# Fitting a minibinder to an AAA family ATPase

The starting design was an 80-residue minibinder that laid two helices and the long loop between them against an AAA family ATPase from Erwiniaceae.

Starting binder: QKEDKELGRILIRYLLAALKPGGLTSSSAQARAYGYDPDDKPVFNEEKYKEQLKEFLERMHKDGVVTDKEYKKYLAKINQ

Target: MNSSPHSIKRVVITGNSPGSGKTYMALHLHQKTGLPLFHLDRIFWQSNWQSVTENEFLQRQSEIINNSSWIIEGGYIGSLRQRALQADLVIVVLAGKWKSLWRVVARRAKNGGVRKDLPEGCPDKIDMEFLRFILATHSGRLARIKDQLEDISAPVYYIKSKRELECLIQNLELS

Folding the sequences together gives this model.
Amino acid sequence: MNSSPHSIKRVVITGNSPGSGKTYMALHLHQKTGLPLFHLDRIFWQSNWQSVTENEFLQRQSEIINNSSWIIEGGYIGSLRQRALQADLVIVVLAGKWKSLWRVVARRAKNGGVRKDLPEGCPDKIDMEFLRFILATHSGRLARIKDQLEDISAPVYYIKSKRELECLIQNLELS
Amino acid sequence: QKEDKELGRILIRYLLAALKPGGLTSSSAQARAYGYDPDDKPVFNEEKYKEQLKEFLERMHKDGVVTDKEYKKYLAKINQ
Repeated sequence: MNSSPHSIKRVVITGNSPGSGKTYMALHLHQKTGLPLFHLDRIFWQSNWQSVTENEFLQRQSEIINNSSWIIEGGYIGSLRQRALQADLVIVVLAGKWKSLWRVVARRAKNGGVRKDLPEGCPDKIDMEFLRFILATHSGRLARIKDQLEDISAPVYYIKSKRELECLIQNLELS
Repeated sequence: QKEDKELGRILIRYLLAALKPGGLTSSSAQARAYGYDPDDKPVFNEEKYKEQLKEFLERMHKDGVVTDKEYKKYLAKINQ
């Protein structure tokens, strides 16, 4: 096994919430390191806005994990331990519940031009049950992430900003 | 920012609309995409939700996103 301190080849980037900024951070890391970037959303969603089964998702994730180098970004906390066990570095992007909700709403308002279609009291393009779900589960998601990361060998960093990511890149000599 | 204030107003209205009784779905594909375990079904706590929404509304009022009149109106809706 290569034990070099500069041998960071497999990086997990996850976040405590939808809209935490993990995709932005993953793109930045990809640009700085050249490591191939994989988005869990792209293996989870099929055409026609349908998701794959849980078993099929886990199989697709395993195939990516078996590569020699990667950045895997995404939430899906139920499978986090599987990719974290194979990682050289784990980065958890944290955002507060309100900023997360803000980003989710802003992102959906832009997609498909539905911002004009959001009349007061009638949000047929924004899933209100999903908003309730995000808020109701926010405080528990970090605890679940920590449970998945218990006793893994890779270093784990919790960051809240691009500045913290840039400091991490410098301190670990990833670029 | 004007865009940030507009988005804040949109979010407040959606969260107020979400005060209506209803279950939380643990099977939403989007919830699963963001790491929610299908076996971990959250229980909707209306009292906690109202407290969180009051906190958000107070912040929006302090930041000038909502007027004094809007703040009082929305607070009354939350306390119903």

Every structure and binding effect here was computed, not measured. The binder's first helix lay along the target's Trp102, Met128 and Leu131, its loop reached across the target's Phe44, Trp45 and Phe133, and its second helix met the target's Trp98.

Each step mutated the best design so far, called the parent. Mutated residues always belong to the binder, and their contact partners to the target.

## Step 1

Asp40→Glu and Glu51→Ala altered residues without lasting target contacts, while Phe56→Tyr changed a second-helix ring resting on Trp98. The predicted verdict on binding: steady, so the parent stayed. Tyrosine still lay against Trp98, suggesting room for its hydroxyl group.

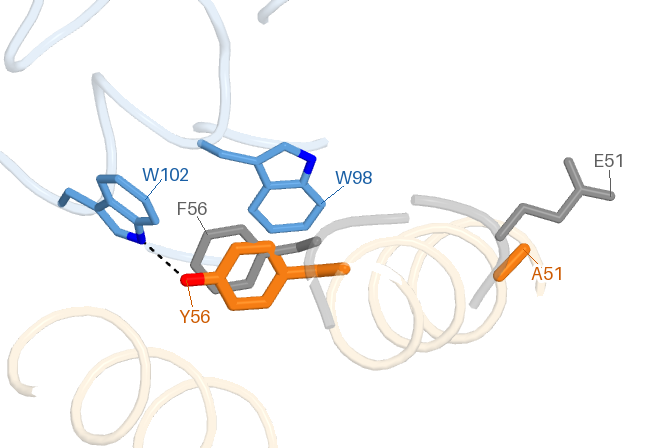
Phe56→Tyr and Glu51→Ala with the target's Trp98 and Trp102, showing old side chains in gray, new ones in orange and target residues in blue. Only one of the repeated predictions is pictured each time, with dashes for its possible hydrogen bonds; some don't hold up in repeat predictions, and the text doesn't count them.

## Step 2

Tyr14→Glu replaced a first-helix contact with Ile126 and Leu131. In the loop, Ala33→His changed a neighbor of Phe44, and Tyr34→Gly removed a ring touching Pro18 and Phe130. With these mutations, the binder was expected to bind less tightly. No reliable pose emerged, but losing two aromatic rings probably cost hydrophobic packing.

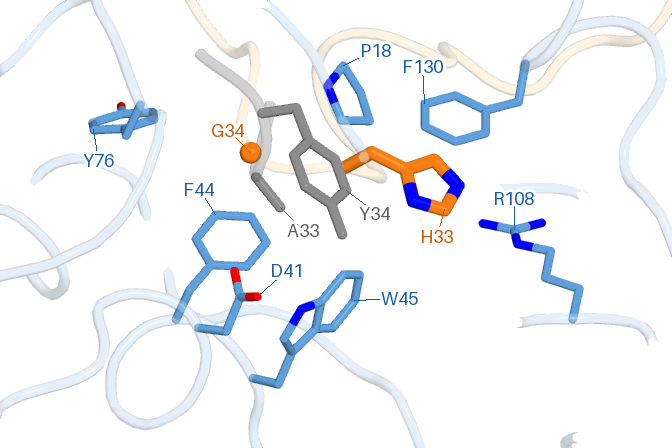
Ala33→His and Tyr34→Gly overlaid on the parent's pose, near the target's Pro18, Phe44 and Phe130.

## Step 3

Leu11→Ala shortened a first-helix side chain touching Leu101 and Trp102, and Ala18→Gln enlarged a residue whose backbone hydrogen-bonded to Arg132. Introducing them decreased predicted affinity. The binder could not be placed confidently, so a cavity at position 11 and crowding at 18 were only possible explanations.

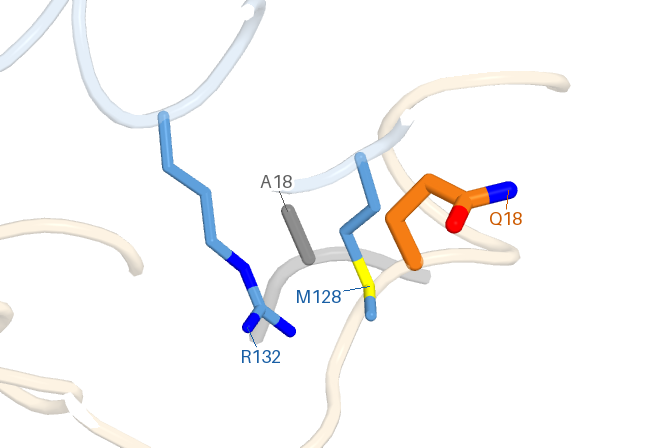
Ala18→Gln beside the target's Met128 and Arg132.

## Step 4

Ala17→Pro and Ala18→Thr changed first-helix residues against Met128 and Arg132, while Arg59→Ile replaced one that grazed Trp98. Together they were predicted to be detrimental to binding. The pose was uncertain, though proline and threonine both suit helices less than alanine and may have distorted this one.

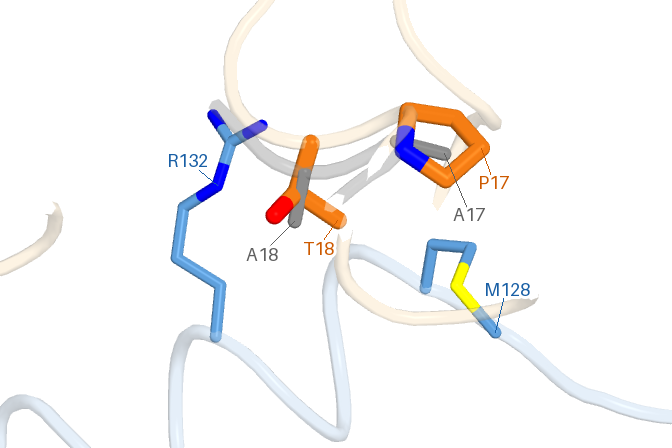
Ala17→Pro and Ala18→Thr with the target's Met128 and Arg132.

## Step 5

Lys20→Asn, Gly22→Asp and Leu24→Gln altered loop residues that met Arg132 through a backbone hydrogen bond, a faint touch and packing, respectively. In this variant, predicted recognition of the target about equaled that of the parent, which was kept. None of the new residues held a contact, suggesting this stretch contributed little.

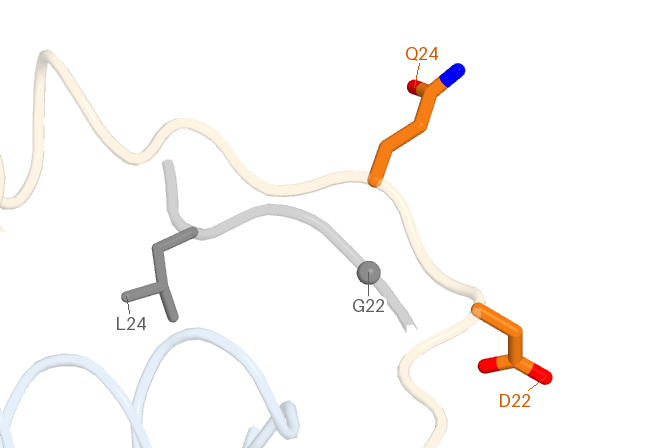
Leu24→Gln and Gly22→Asp, with the parent overlaid on the new pose and no target residue close enough to draw.

## Step 6

Leu7→Ile reshaped a first-helix contact with Trp102 and Ala106, and Phe56→Tyr returned beside Trp98. The predicted verdict: improved, making this the new parent.

Ile7 kept both partners and added the target's Val105, which the binder's Ile10 now reached too. Tyr56 stayed on Trp98. A snugger first helix was a plausible cause, since Tyr56 had belonged to a neutral set in step 1, but Ile7 was never tested alone.

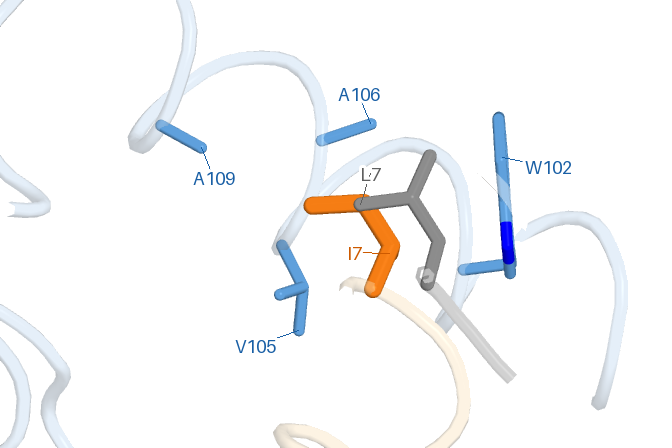
Leu7→Ile among the target's Trp102, Val105 and Ala106.

## Step 7

Leu15→His, Leu24→Ile and Asp37→Glu changed lightly engaged residues: Leu15 brushed Trp98 and Leu131, Leu24 skimmed Glu129, Phe133 and Ala136, and Asp37 just reached Arg144. With all three, the binder was expected to bind far less tightly. There was no dependable pose, and those faint contacts did not explain so large a loss, although polar histidine may have suited its oily surroundings poorly.

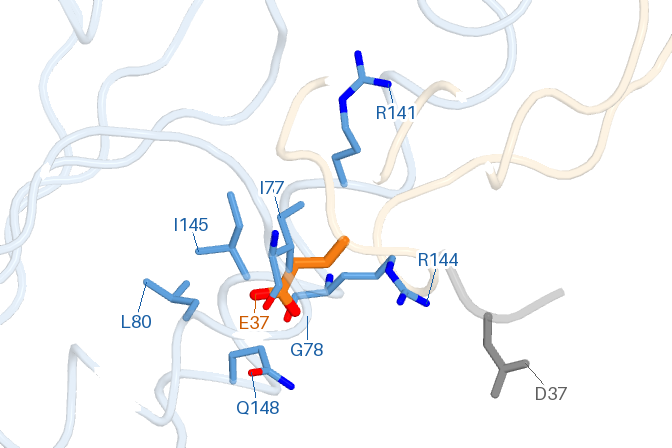
Asp37→Glu overlaid on the parent's pose, near the target's Arg141 and Arg144.

## Step 8

Ile7→Arg put a charge where isoleucine met Trp102, Val105 and Ala106, and Tyr14→Trp enlarged the ring against Ile126 and Leu131. Introducing the pair lowered computed affinity.

Arg7 kept only Trp102, while Trp14 lay against Val105, Arg108, Asp127 and Leu131. The binder's Ile10 and Leu11 both lost Val105, suggesting that the helix's close hydrophobic fit had been disturbed.

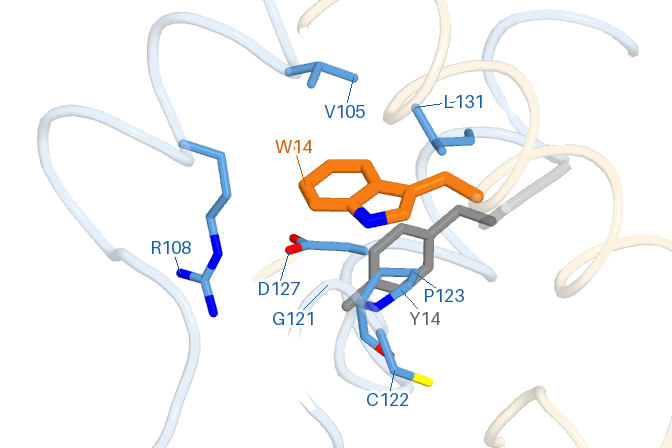
Tyr14→Trp with the target's Val105, Arg108, Asp127 and Leu131.

## Step 9

Leu11→Arg replaced a side chain nestled against Leu101 and Val105. Pro21→Glu and Glu55→Ala changed marginal contacts with Arg132 and Trp98. Applied together, they were predicted to be highly detrimental. No trustworthy pose remained, and burying a charge at position 11 was the likeliest problem.

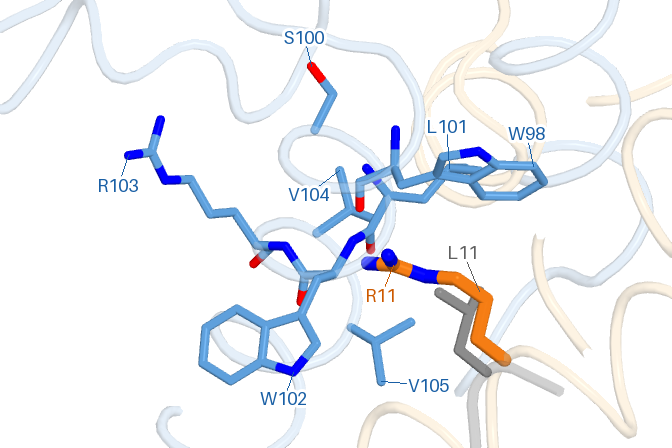
Leu11→Arg overlaid on the parent's pose, near the target's Leu101, Trp102 and Val105.

## Step 10

Leu15→Ile altered a light contact with Trp98 and Leu131, Tyr36→Asp removed a loop ring from Phe133 and Thr137, and Tyr56→Ser removed another from Trp98. Modelled recognition was far poorer than in the parent. The placement was unresolved, but small polar residues probably could not cover the target's aromatic surfaces.

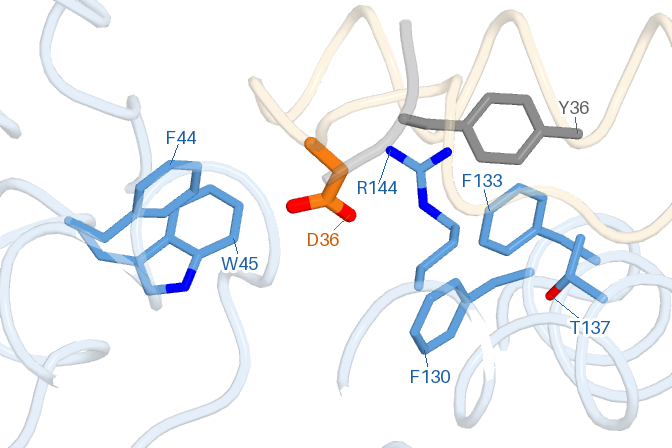
Tyr36→Asp overlaid on the parent's pose, near the target's Phe133 and Thr137.

## Step 11

Glu6→Ala changed a first-helix residue with no stable partner, and Gln52→Phe a second-helix residue lying on Trp98. The computed verdict: much worse. Without a reliable pose the cause was unclear, though a rigid ring may not have fitted where flexible glutamine did.

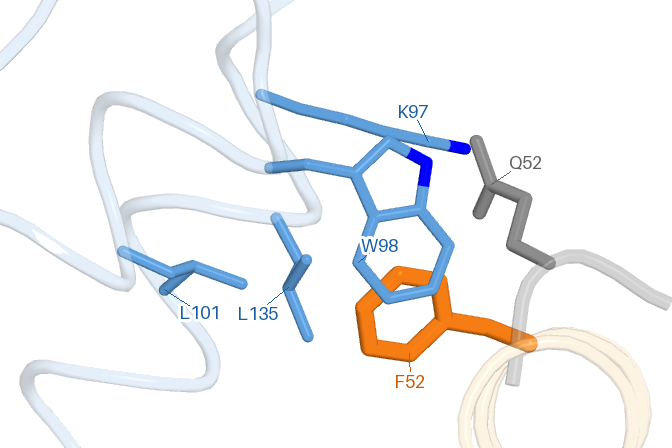
Gln52→Phe with the target's Lys97, Trp98, Leu101 and Leu135.

## Step 12

Gln30→Lys changed a loop contact with Phe130, and Arg32→Pro removed a side chain that touched Glu54 and hydrogen-bonded to Val52's backbone. Lys69→Ala altered an unengaged third-helix residue. The binder was expected to bind about as tightly, and the parent was retained.

The pose shifted, leaving Lys30 free and Pro32 grazing Trp45 and Trp49. New salt bridges from the binder's Asp37 and Asp40 to the target's Arg144 and Arg141 may have offset lost hydrogen bonds.

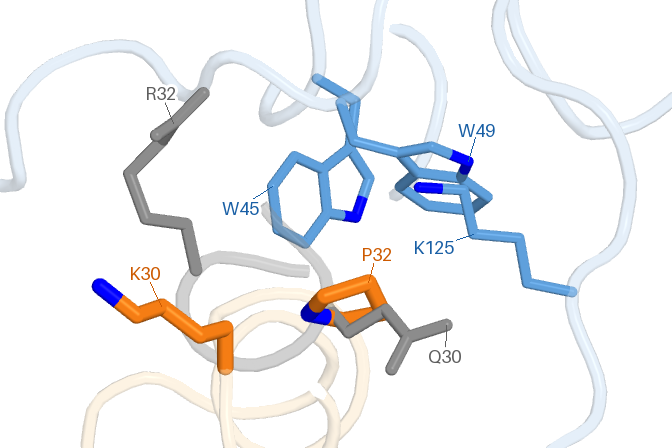
Arg32→Pro and Gln30→Lys near the target's Trp45, Trp49 and Lys125, with the parent overlaid on the new pose.

## Step 13

Glu6→Arg reversed an unengaged charge, Leu24→Lys replaced a residue skimming Glu129, Phe133 and Ala136, and Tyr34→Pro removed a ring from Pro18, Phe130 and Phe133. Introducing them increased predicted affinity, and this variant became the parent.

The binder shifted, with Pro34 settling against Trp49 and Leu118, Arg6 brushing Ala109 and Lys24 left free. The binder's Arg32 also gained the target's Trp49, and its Gly35 backbone bonded to the target's Asp41. Proline may have stiffened the loop in a useful shape, which glycine in step 2 could not do.

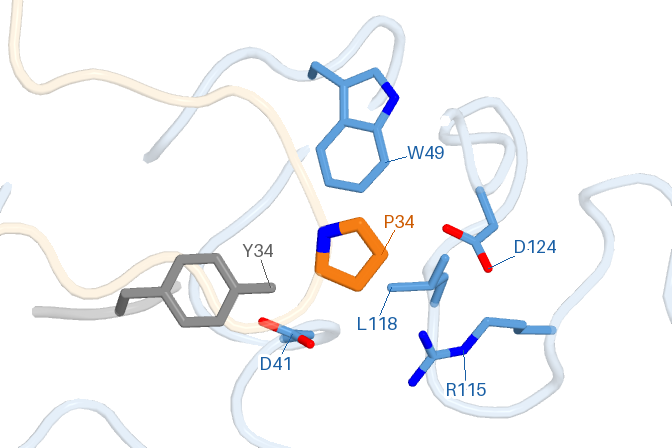
Tyr34→Pro near the target's Asp41, Trp49 and Leu118, with the previous parent overlaid on the new pose.

## Step 14

Gly8→Trp and Ser26→Ile added bulk to a helix site just touching Trp102 and a loop site just touching Glu129. The pair was predicted to hurt binding.

Trp8 met Trp98 and Trp102, and Ile26 met Phe133. However, the binder's Phe44 lost the target's Phe133 and Ala136, and its Glu46 lost a salt bridge to the target's Arg132. The added bulk apparently displaced more useful interactions.

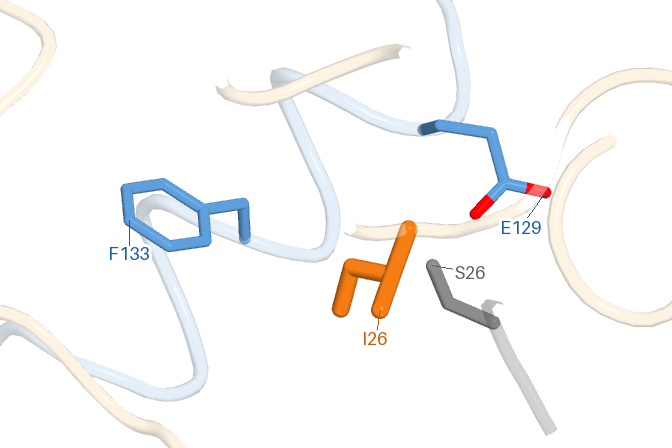
Ser26→Ile beside the target's Glu129 and Phe133.

## Step 15

Ile10→Leu reshaped a contact with Val105, Lys24→Gln changed a free loop residue, and Asp39→Ser replaced one hydrogen-bonded to Gly78's backbone. Predicted recognition improved, giving a new parent.

Leu10 stayed on Val105, now joined by the binder's Tyr14, and Gln24 remained free. Ser39 kept the Gly78 bond and added hydrogen bonds to Arg144, perhaps outweighing that arginine's lost salt bridge with the binder's Asp37.

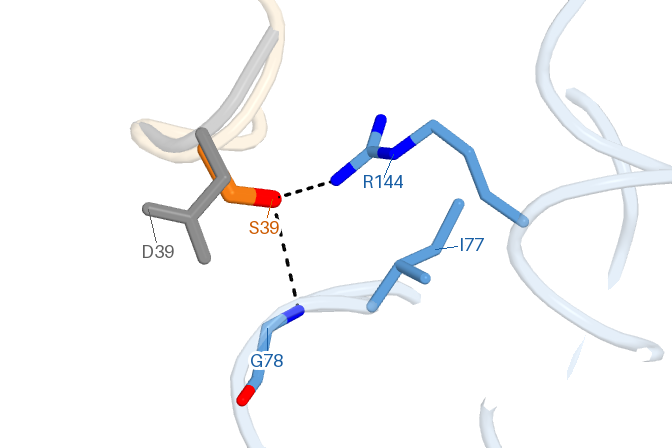
Asp39→Ser with the target's Ile77, Gly78 and Arg144.

## Step 16

Ala33→Trp enlarged a loop contact with Phe130, while Tyr36→Ile trimmed one with the target's Phe44, Trp45 and Phe133. The predicted verdict: steady, leaving the parent in place.

Trp33 spanned Glu129, Phe130 and Phe133, whereas Ile36 kept only Phe133. The loop gained hydrogen bonds to the target's Tyr76 and Gly78 but lost packing elsewhere, so the effects may have cancelled.

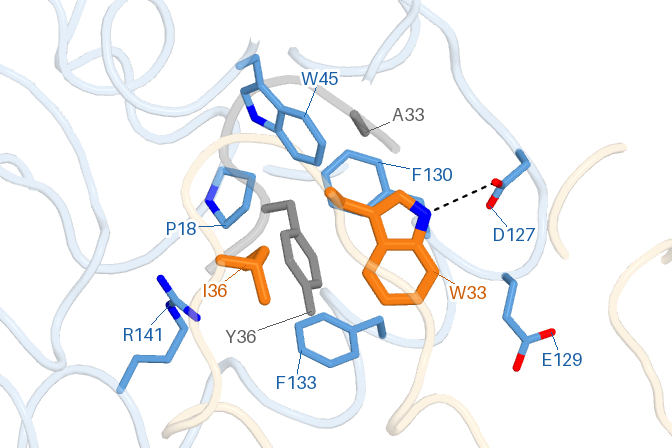
Tyr36→Ile and Ala33→Trp with the target's Trp45, Glu129, Phe130 and Phe133.

## Step 17

Gly8→Ala added a methyl group where glycine grazed Trp102, and Ala31→Ile extended a loop residue on Phe130. With both, the binder was expected to bind more tightly, and they were kept.

Ile31 bridged Phe130 and Phe133, while Ala8 still only brushed Trp102. Fuller coverage of the two rings, a steadier helix, or both could explain the gain.

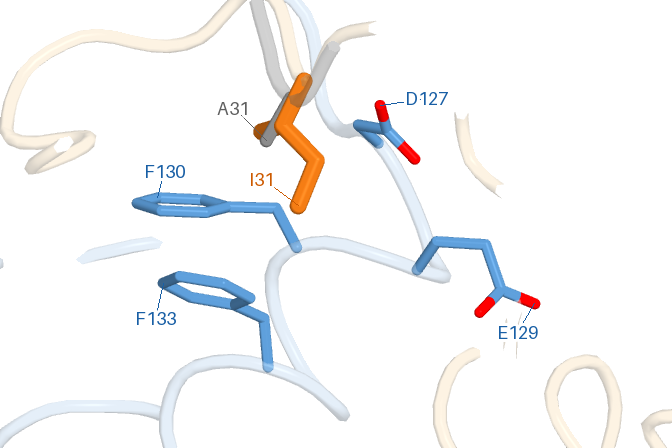
Ala31→Ile beside the target's Phe130 and Phe133.

## The resulting design

The best design came from step 17 and was predicted to bind far better than the start. It carried Glu6→Arg, Leu7→Ile, Gly8→Ala, Ile10→Leu, Leu24→Gln, Ala31→Ile, Tyr34→Pro, Asp39→Ser and Phe56→Tyr, and its interface was modelled with confidence.

Final binder: QKEDKRIARLLIRYLLAALKPGGQTSSSAQIRAPGYDPSDKPVFNEEKYKEQLKEYLERMHKDGVVTDKEYKKYLAKINQ

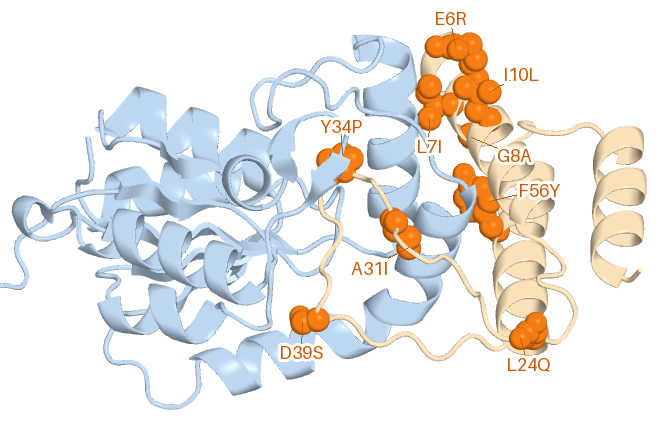
The final complex, with the target pale blue, the binder pale orange and side chains that differ from the start as orange spheres.

## What this target wants

Because mutations came in groups, preferences at single positions are inferences. On the binder's first helix, the predictions favor aliphatic side chains at 7, 10 and 11 around the target's Val105, tyrosine at 14, and alanines at 17 and 18 against the target's Met128. On the second helix, they favor keeping Gln52 and an aromatic ring at 56 against the target's Trp98, with Glu46 and Tyr49 meeting the target's Arg132.

In the loop, they favor hydrophobic residues at 31, 36, 42 and 44 around the target's Phe133, and proline at 34 against its Trp49. The polar patch formed by the target's Arg141, Arg144 and backbone near Gly78 suits the binder's Asp37, Ser39 and Asp40.

The predictions argue against charges at binder positions 7, 11, 14 and 36, proline at 17, larger residues at 18, and bulky rings at 8 or 52. Overall, they favor modest changes that extend the packing while preserving the main hydrophobic contacts.